Mutating a minibinder against a Desulfomicrobium HPt domain protein

The target was an HPt domain-containing protein from Desulfomicrobium, and the sequence used may be just one domain of it. The site was a mostly helical surface with hydrophobic, polar and acidic side chains.

Target sequence: MILRDGISPKKEYDVENSLERRVLDHLCRVYGLGLEEVRELYAIGRDTVGGTLGSLEEAQAREDWAGMADAAHMLKGTLFNMGLQELGEAARNLEMAAKEARTAEARRLHAELGLQLKEFRVPAAGA

Starting minibinder, 87 residues long: MPAFVLFLVVARYVIENLDEEDKKYYYLKLRDLLRKSHEKVKKEKDPEKRRKLFEEYVEELRELVVEAFGDPEIFEKLYREFKENYQ

Folding the sequences together gives this model.
Amino acid sequence: MILRDGISPKKEYDVENSLERRVLDHLCRVYGLGLEEVRELYAIGRDTVGGTLGSLEEAQAREDWAGMADAAHMLKGTLFNMGLQELGEAARNLEMAAKEARTAEARRLHAELGLQLKEFRVPAAGA
Amino acid sequence: MPAFVLFLVVARYVIENLDEEDKKYYYLKLRDLLRKSHEKVKKEKDPEKRRKLFEEYVEELRELVVEAFGDPEIFEKLYREFKENYQ
Repeated sequence: MILRDGISPKKEYDVENSLERRVLDHLCRVYGLGLEEVRELYAIGRDTVGGTLGSLEEAQAREDWAGMADAAHMLKGTLFNMGLQELGEAARNLEMAAKEARTAEARRLHAELGLQLKEFRVPAAGA
Repeated sequence: MPAFVLFLVVARYVIENLDEEDKKYYYLKLRDLLRKSHEKVKKEKDPEKRRKLFEEYVEELRELVVEAFGDPEIFEKLYREFKENYQ
């Protein structure tokens, strides 16, 4: 069913069906903000998530499980406040695995969460 | 960055509790404060200095809320809510 969505302007199309759209909708509804205001807030939130994902990677590389739990905790709160409920729950699960020294599970959960949050990991432009 | 979540808590209160002229004025000041904090934190890798930058943001935000509402207890209440729900 390629004609349902088409294949051209994927940048505009991805924004319409991405985590970005979900966050923008959440911010507009819950906080009563205009679209221009929420786009700037989204950009800051995106940077915040991206930075926290970097902290998770560093903590895992050092086998610093307490640091991983701290980063996951911050990610959890950030994702909930951006309206990404299921991803916030995933960060909670990662936090708990790290705190409880379930290291194989923590590595797996981190990998899964990283894939789900891929859009936040790489700054598209301006990088 | 905890400043982003704290900003959202405070901005919601401002939007809900000030008249149209005042909320536009204070929302813009809140946004500028968040942007400034974000740019500083983005450039800083030392965890201790990042924590200090957040503490500076909290103090600047407290002063702005006191200016907007005239009641220092309002910010303390919002900051407690932030800590309970985010931390």

At the start, the binder's first helix lay against target residues including Tyr31, Leu41, Ile44 and Asn81, while its second helix faced the target's acidic Glu37, Glu40 and Asp47. Both ends of the binder sat near target His73 and Met74. All structures here were computed, and each change in binding reflects how a prediction model rated that variant's interface, with nothing measured. Each step mutated the parent, meaning the best binder up to that point.

The first step, Phe4→Leu/Arg35→Leu, was predicted to be damaging. In the first helix, Phe4 had nestled among target Leu41, Ile44, Gly45, Thr78 and Met82, whereas the smaller leucine only grazed that pocket. In the second helix, Leu35 rested on target Ile44 but gave up the arginine's salt bridge to target Glu40. Either loss could have been responsible, and the starting design remained the parent.

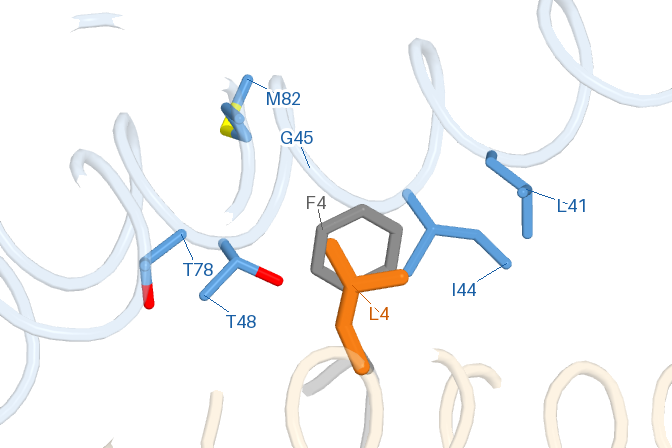
Phe4→Leu beside target Leu41, Ile44, Thr78 and Met82, with the old side chain gray, the new one orange and target residues blue. The close-ups each come from a single predicted structure, whose polar contacts are dashed; only those that persist from model to model count as bonds in the text.

Phe4→Leu/Phe7→Gln was expected to hurt badly. Both phenylalanines had touched target Leu41, and without them the binder could not be placed reliably, so there were no new contacts to interpret. Removing neighboring aromatic rings probably left the first helix with too little hydrophobic surface.

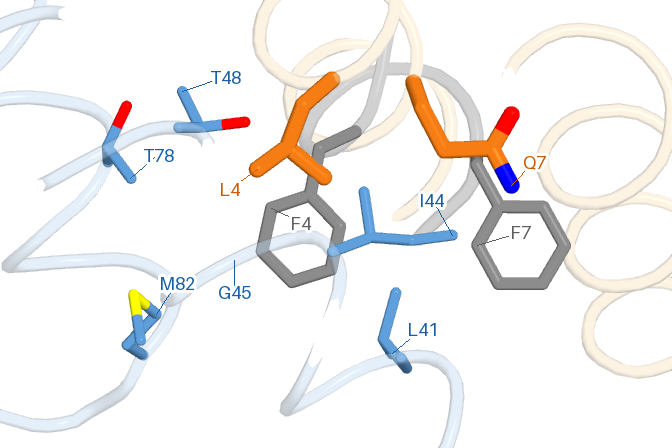
Phe4→Leu/Phe7→Gln with target Leu41, Ile44 and Met82.

Next came Tyr27→Arg/Lys42→Glu, which was predicted to be damaging. Binder Tyr27 had lain against target Leu33 and Glu37, while the arginine contacted target Tyr31 and Gly32 and hydrogen bonded to the backbone of the former. Glu42 put a negative charge near target Asp47, a likely source of repulsion. The first helix's contacts changed too, with Phe4 losing target Leu41.

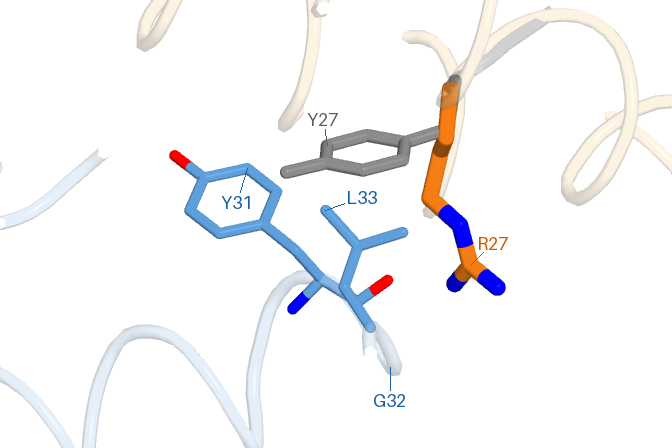
Tyr27→Arg near target Tyr31, Gly32 and Leu33, with the old binder laid onto the new pose.

Phe4→Tyr/Arg31→Glu was expected to hurt. The tyrosine kept the pocket contacts, reached target Thr48 and hydrogen bonded to the backbone of target Leu41. Binder Glu31, however, lost the arginine's salt bridge to target Glu40 and merely brushed target Glu37. Reversing a charge beside this acidic patch seemed the likelier cause, though the tyrosine was never tested alone.

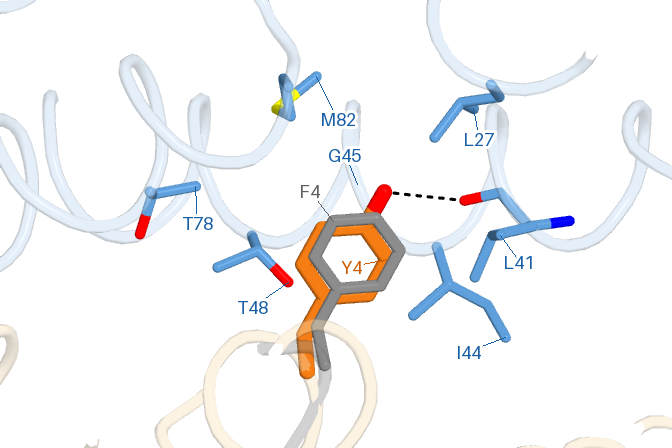
Phe4→Tyr among target Leu41, Ile44, Thr48, Thr78 and Met82.

At the two ends of the binder, Pro2→Asn/Gln87→Ala was predicted to be strongly advantageous. Asn2 kept the proline's contact with target Met74 and added a hydrogen bond to target Thr78, which a proline side chain cannot make. Ala87 only skimmed target His73, to which the backbone of Gln87 had bonded, and binder Met1 left target Thr48. The new hydrogen bond was an appealing explanation, but the two mutations were not separated. This variant became the parent.

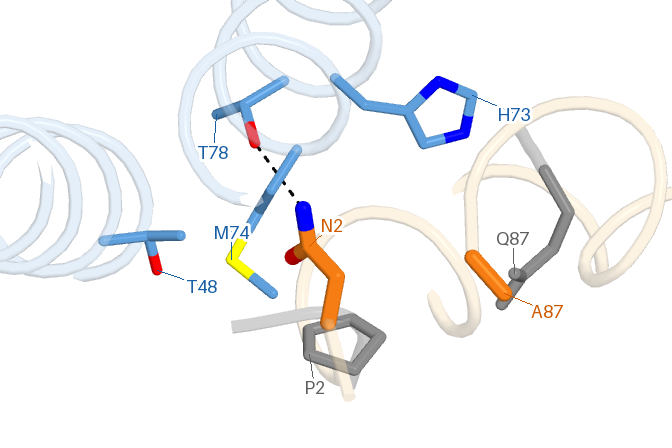
Pro2→Asn/Gln87→Ala with target His73, Met74 and Thr78.

Ala11→Leu/Lys24→Arg was expected to help. Binder position 11, in the first helix, touched target Tyr31 before and after, and leucine plausibly offered that ring more hydrophobic surface. Neither lysine nor arginine at position 24 held a steady target contact at this stage. Elsewhere, the backbone of binder Tyr86 picked up a hydrogen bond to target His73. Both mutations were carried forward.

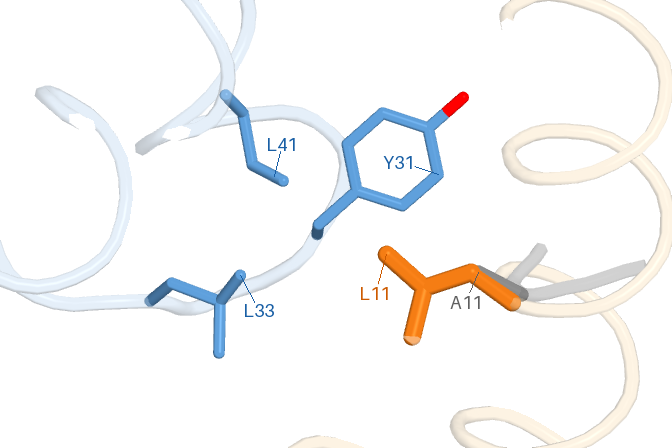
Ala11→Leu near target Tyr31, Leu33 and Leu41.

The following step, Tyr27→Phe/Lys77→Arg, was predicted to be advantageous. In the parent, binder Tyr27 touched target Leu33, Glu37 and Leu41 and hydrogen bonded to the backbone of that glutamate. Phenylalanine kept only the packing against Leu33 and Glu37, suggesting that the hydroxyl was dispensable. Position 77, in the binder's fourth helix, made no lasting target contact in either form. The contacts did not explain the gain, but both mutations joined the parent.

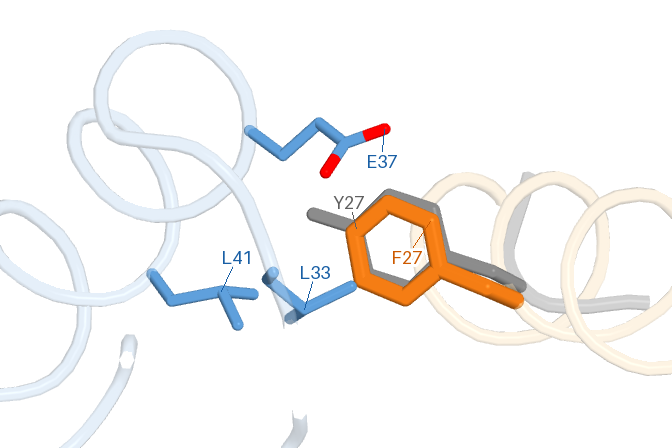
Tyr27→Phe beside target Leu33, Glu37 and Leu41.

Leu8→Arg/Ile15→Leu, both in the first helix, was expected to hurt. Arg8 still lay against target Tyr31 and Asn81 and added a hydrogen bond to the latter, while position 15 stayed on target Tyr31. Binder Phe4, though, traded target Ile44 and Met82 for Asn81. Accommodating a long, charged side chain may have disturbed hydrophobic packing worth more than the new polar contacts.

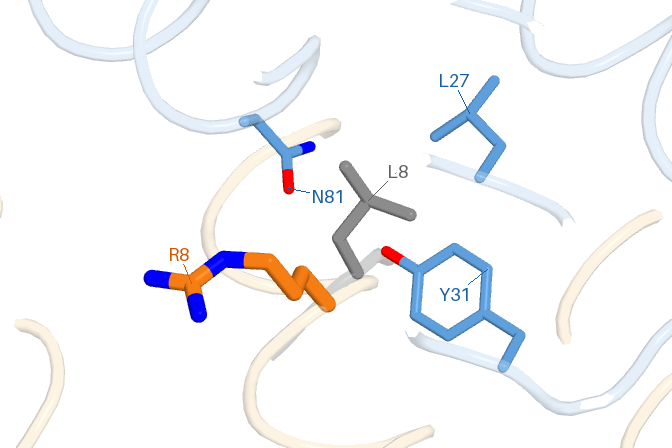
Leu8→Arg with target Leu27, Tyr31 and Asn81.

Ile15→Leu/Arg35→Gln was predicted to be severely damaging. Leu15 again preserved the contact with target Tyr31, but neutral Gln35 lost the salt bridge to target Glu40 and hardly reached target Ile44. That pointed toward the missing charge, although a cost from Leu15 could not be excluded.

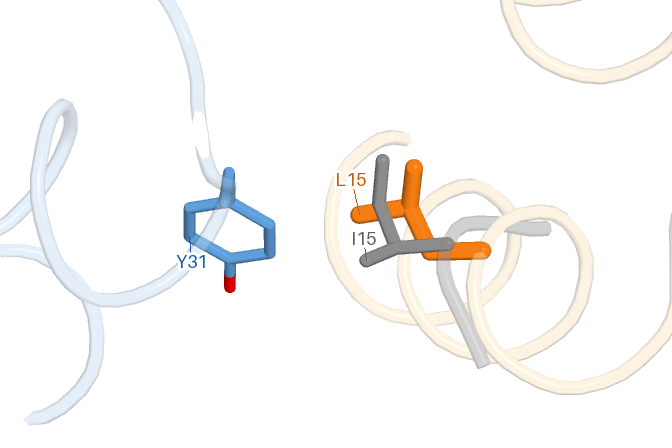
Ile15→Leu next to target Tyr31.

In the second helix, Arg35→His/His38→Arg was expected to hurt. His35 settled on target Ile44 in place of bridging to target Glu40. His38 had touched target Ile44 and hydrogen bonded to target Asp47, whereas Arg38 formed a salt bridge with that aspartate and a hydrogen bond to target Thr48. Binder Phe4 also lost target Leu41. A salt bridge farther along the helix apparently could not make up for these losses.

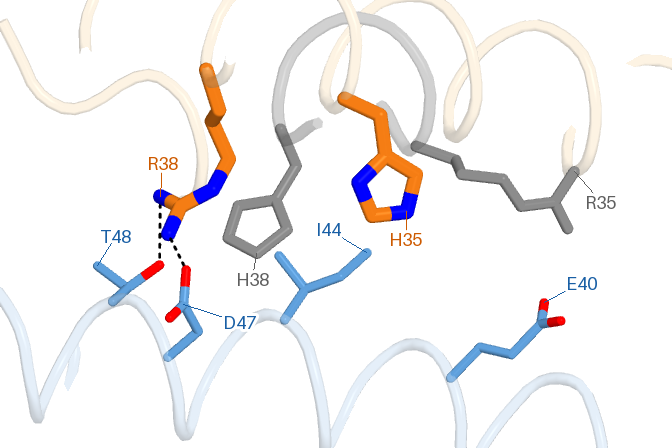
Arg35→His/His38→Arg with target Glu40, Ile44, Asp47 and Thr48.

Ile15→Pro/Arg24→Lys was predicted to be tolerated, with little net change, and the parent was kept. Proline retained only a faint touch on target Tyr31, which binder Arg12 now contacted. Arg24 formed a salt bridge with target Glu37 in this parent, and lysine dropped it, while Phe4 lost target Leu41. Since proline also tends to disrupt helices, the neutral result suggested that positions 15 and 24 were peripheral.

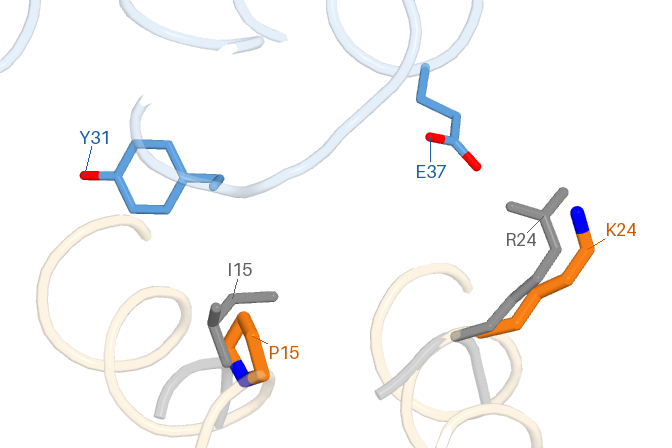
Ile15→Pro/Arg24→Lys with target Tyr31 and Glu37.

Asn2→Asp/Leu11→Ile was expected to hurt a great deal. Asp2 still touched target Met74 and hydrogen bonded to target Thr78, and Ile11 still met target Tyr31, so the contacts offered no explanation. The added negative charge or the poorer helical fit of a beta-branched side chain might have mattered.

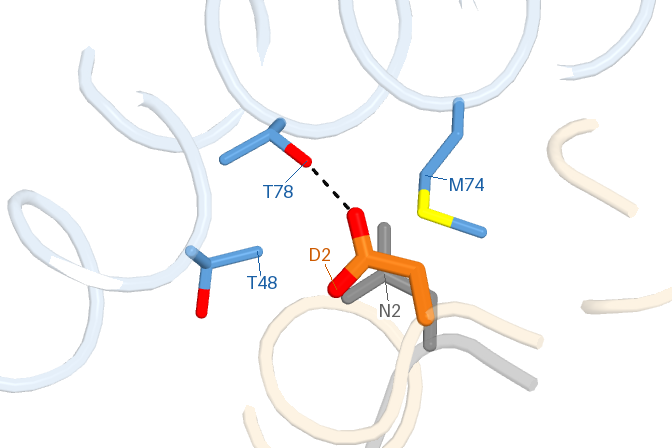
Asn2→Asp near target Thr48, Met74 and Thr78.

Then came Leu8→Met/Tyr86→Ile, predicted to be damaging. Methionine kept the leucine's contacts with target Tyr31 and Asn81. In the fourth helix, Tyr86 had covered target Gly77, but isoleucine found no stable partner. The parent's hydrogen bond from the Ala87 backbone to target His73 also vanished, as did the contact of Phe4 with target Leu41. Glycine leaves a flat patch on a helix, which a ring may cover better than a short, branched side chain.

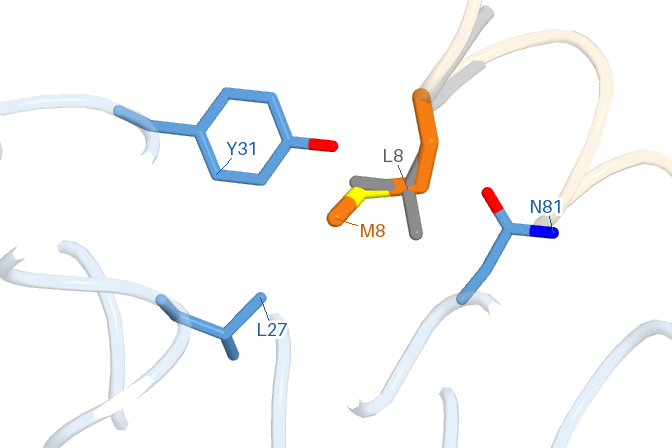
Leu8→Met beside target Leu27, Tyr31 and Asn81.

Leu8→Tyr/Lys42→Glu was predicted to be highly damaging. Tyr8 added target Leu27 to the leucine's contacts, but binder Val5 moved from target Asn81 to Gly77, and Phe4 lost target Leu41. The bulky ring may have displaced the first helix. Glu42, like the lysine, only grazed target Asp47, though its charge could still have been unfavorable.

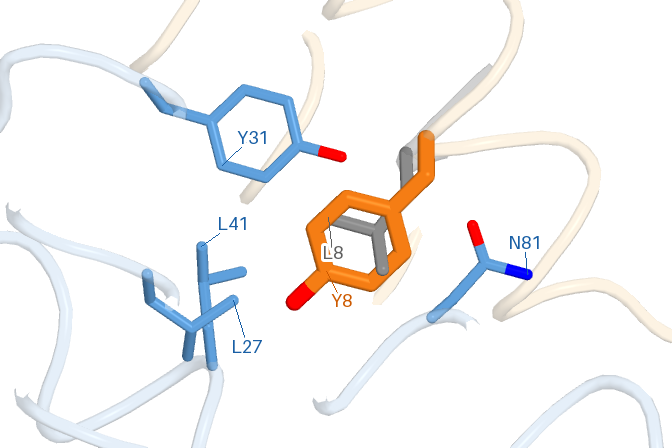
Leu8→Tyr among target Leu27, Tyr31, Leu41 and Asn81.

Back at the binder's ends, Asn2→Ser/Ala87→His was expected to hurt substantially. The shorter serine lost the hydrogen bond to target Thr78 and scarcely reached target Met74. His87 leaned on target His73 but lacked the alanine's backbone hydrogen bond. Each end thus gave up a polar contact, and either could have mattered.

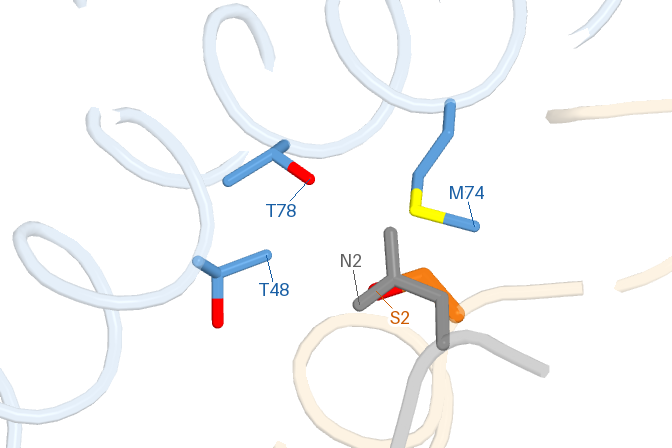
Asn2→Ser with target Thr48, Met74 and Thr78.

Phe4→Gln/Leu8→Tyr was predicted to be very damaging. Of the pocket that Phe4 had filled, glutamine contacted only target Ile44. Tyr8 spread onto target Leu27 and Leu41, while binder Val5 again lost target Asn81. Wider contact at position 8 seemingly did not offset a polar side chain in a largely hydrophobic pocket, and the tyrosine may have carried its own cost.

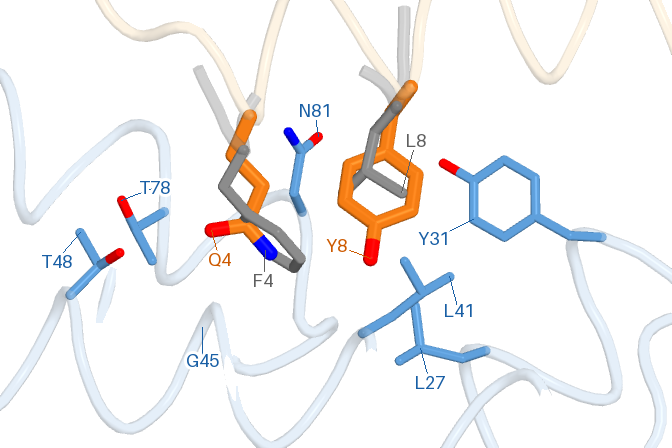
Phe4→Gln/Leu8→Tyr with target Leu27, Tyr31, Leu41, Thr78 and Asn81.

Arg24→Tyr/Ala87→Ser was expected neither to help nor to hurt, so the parent stayed. Tyr24 replaced the salt bridge to target Glu37 with packing and a hydrogen bond to the same residue, again suggesting that the bridge was optional. Ser87 kept the hydrogen bond to target His73, which was reasonable for a bond made through the binder's backbone.

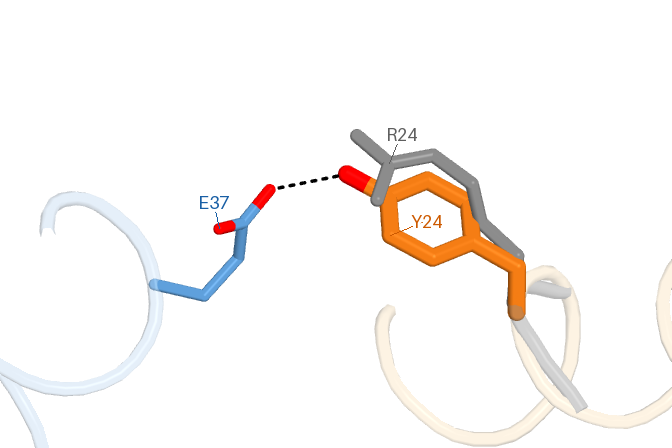
Arg24→Tyr beside target Glu37.

Phe7→Tyr/Leu8→Asn was predicted to be strongly damaging. Tyr7 stayed on target Leu41, and Asn8 kept target Tyr31 and Asn81 while gaining a hydrogen bond to the former. Binder Val5 also reached target Gly77. With no contact lost, one possible explanation was the cost of stripping water from new polar groups on a hydrophobic face.

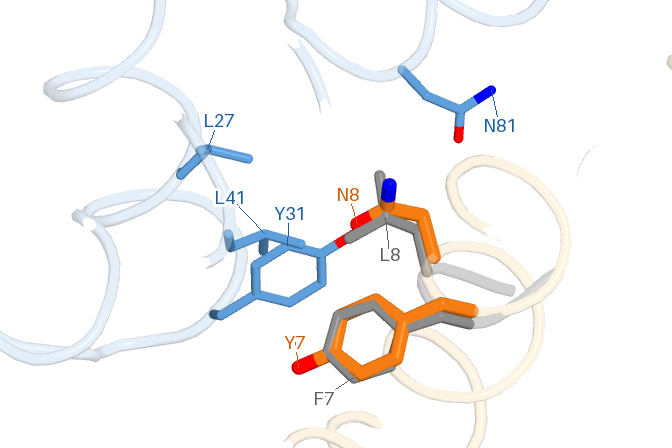
Phe7→Tyr/Leu8→Asn near target Leu27, Tyr31, Leu41 and Asn81.

The best design overall came from the seventh step and carried Pro2→Asn/Ala11→Leu/Lys24→Arg/Tyr27→Phe/Lys77→Arg/Gln87→Ala. Its interface was modelled with confidence, and it was predicted to be far better than the starting design.

Final sequence: MNAFVLFLVVLRYVIENLDEEDKRYYFLKLRDLLRKSHEKVKKEKDPEKRRKLFEEYVEELRELVVEAFGDPEIFERLYREFKENYA

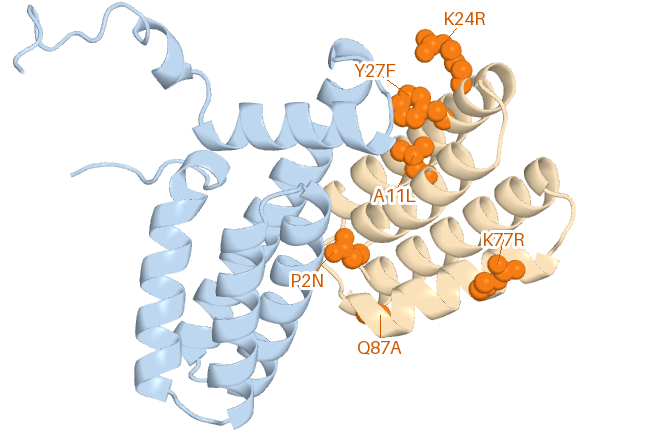
The whole final complex, with the target pale blue, the binder pale orange and the side chains that differ from the start as orange spheres.

Taken together, the predictions favored a hydrophobic face on the binder's first helix: Phe4 in the pocket formed by target Leu41, Ile44, Gly45, Thr78 and Met82, Phe7 on target Leu41, and leucines at positions 8 and 11 against target Tyr31. On the second helix they favored Phe27 beside target Leu33, arginines at positions 31 and 35 paired with target Glu40, and His38 against target Ile44 and Asp47. At the ends they favored a neutral Asn2 bonded to target Thr78, a ring at position 86 over target Gly77, and a small residue at position 87 beside target His73. Binder position 24, and less clearly position 15, appeared more forgiving.

Because the mutations came in pairs, these preferences remained inferences. The predictions went against variants that shrank Phe4, put polar or bulkier residues at position 8, removed either arginine facing target Glu40, or added acidic side chains near the target's own. An extra hydrogen bond or salt bridge did not rescue any variant that made those changes.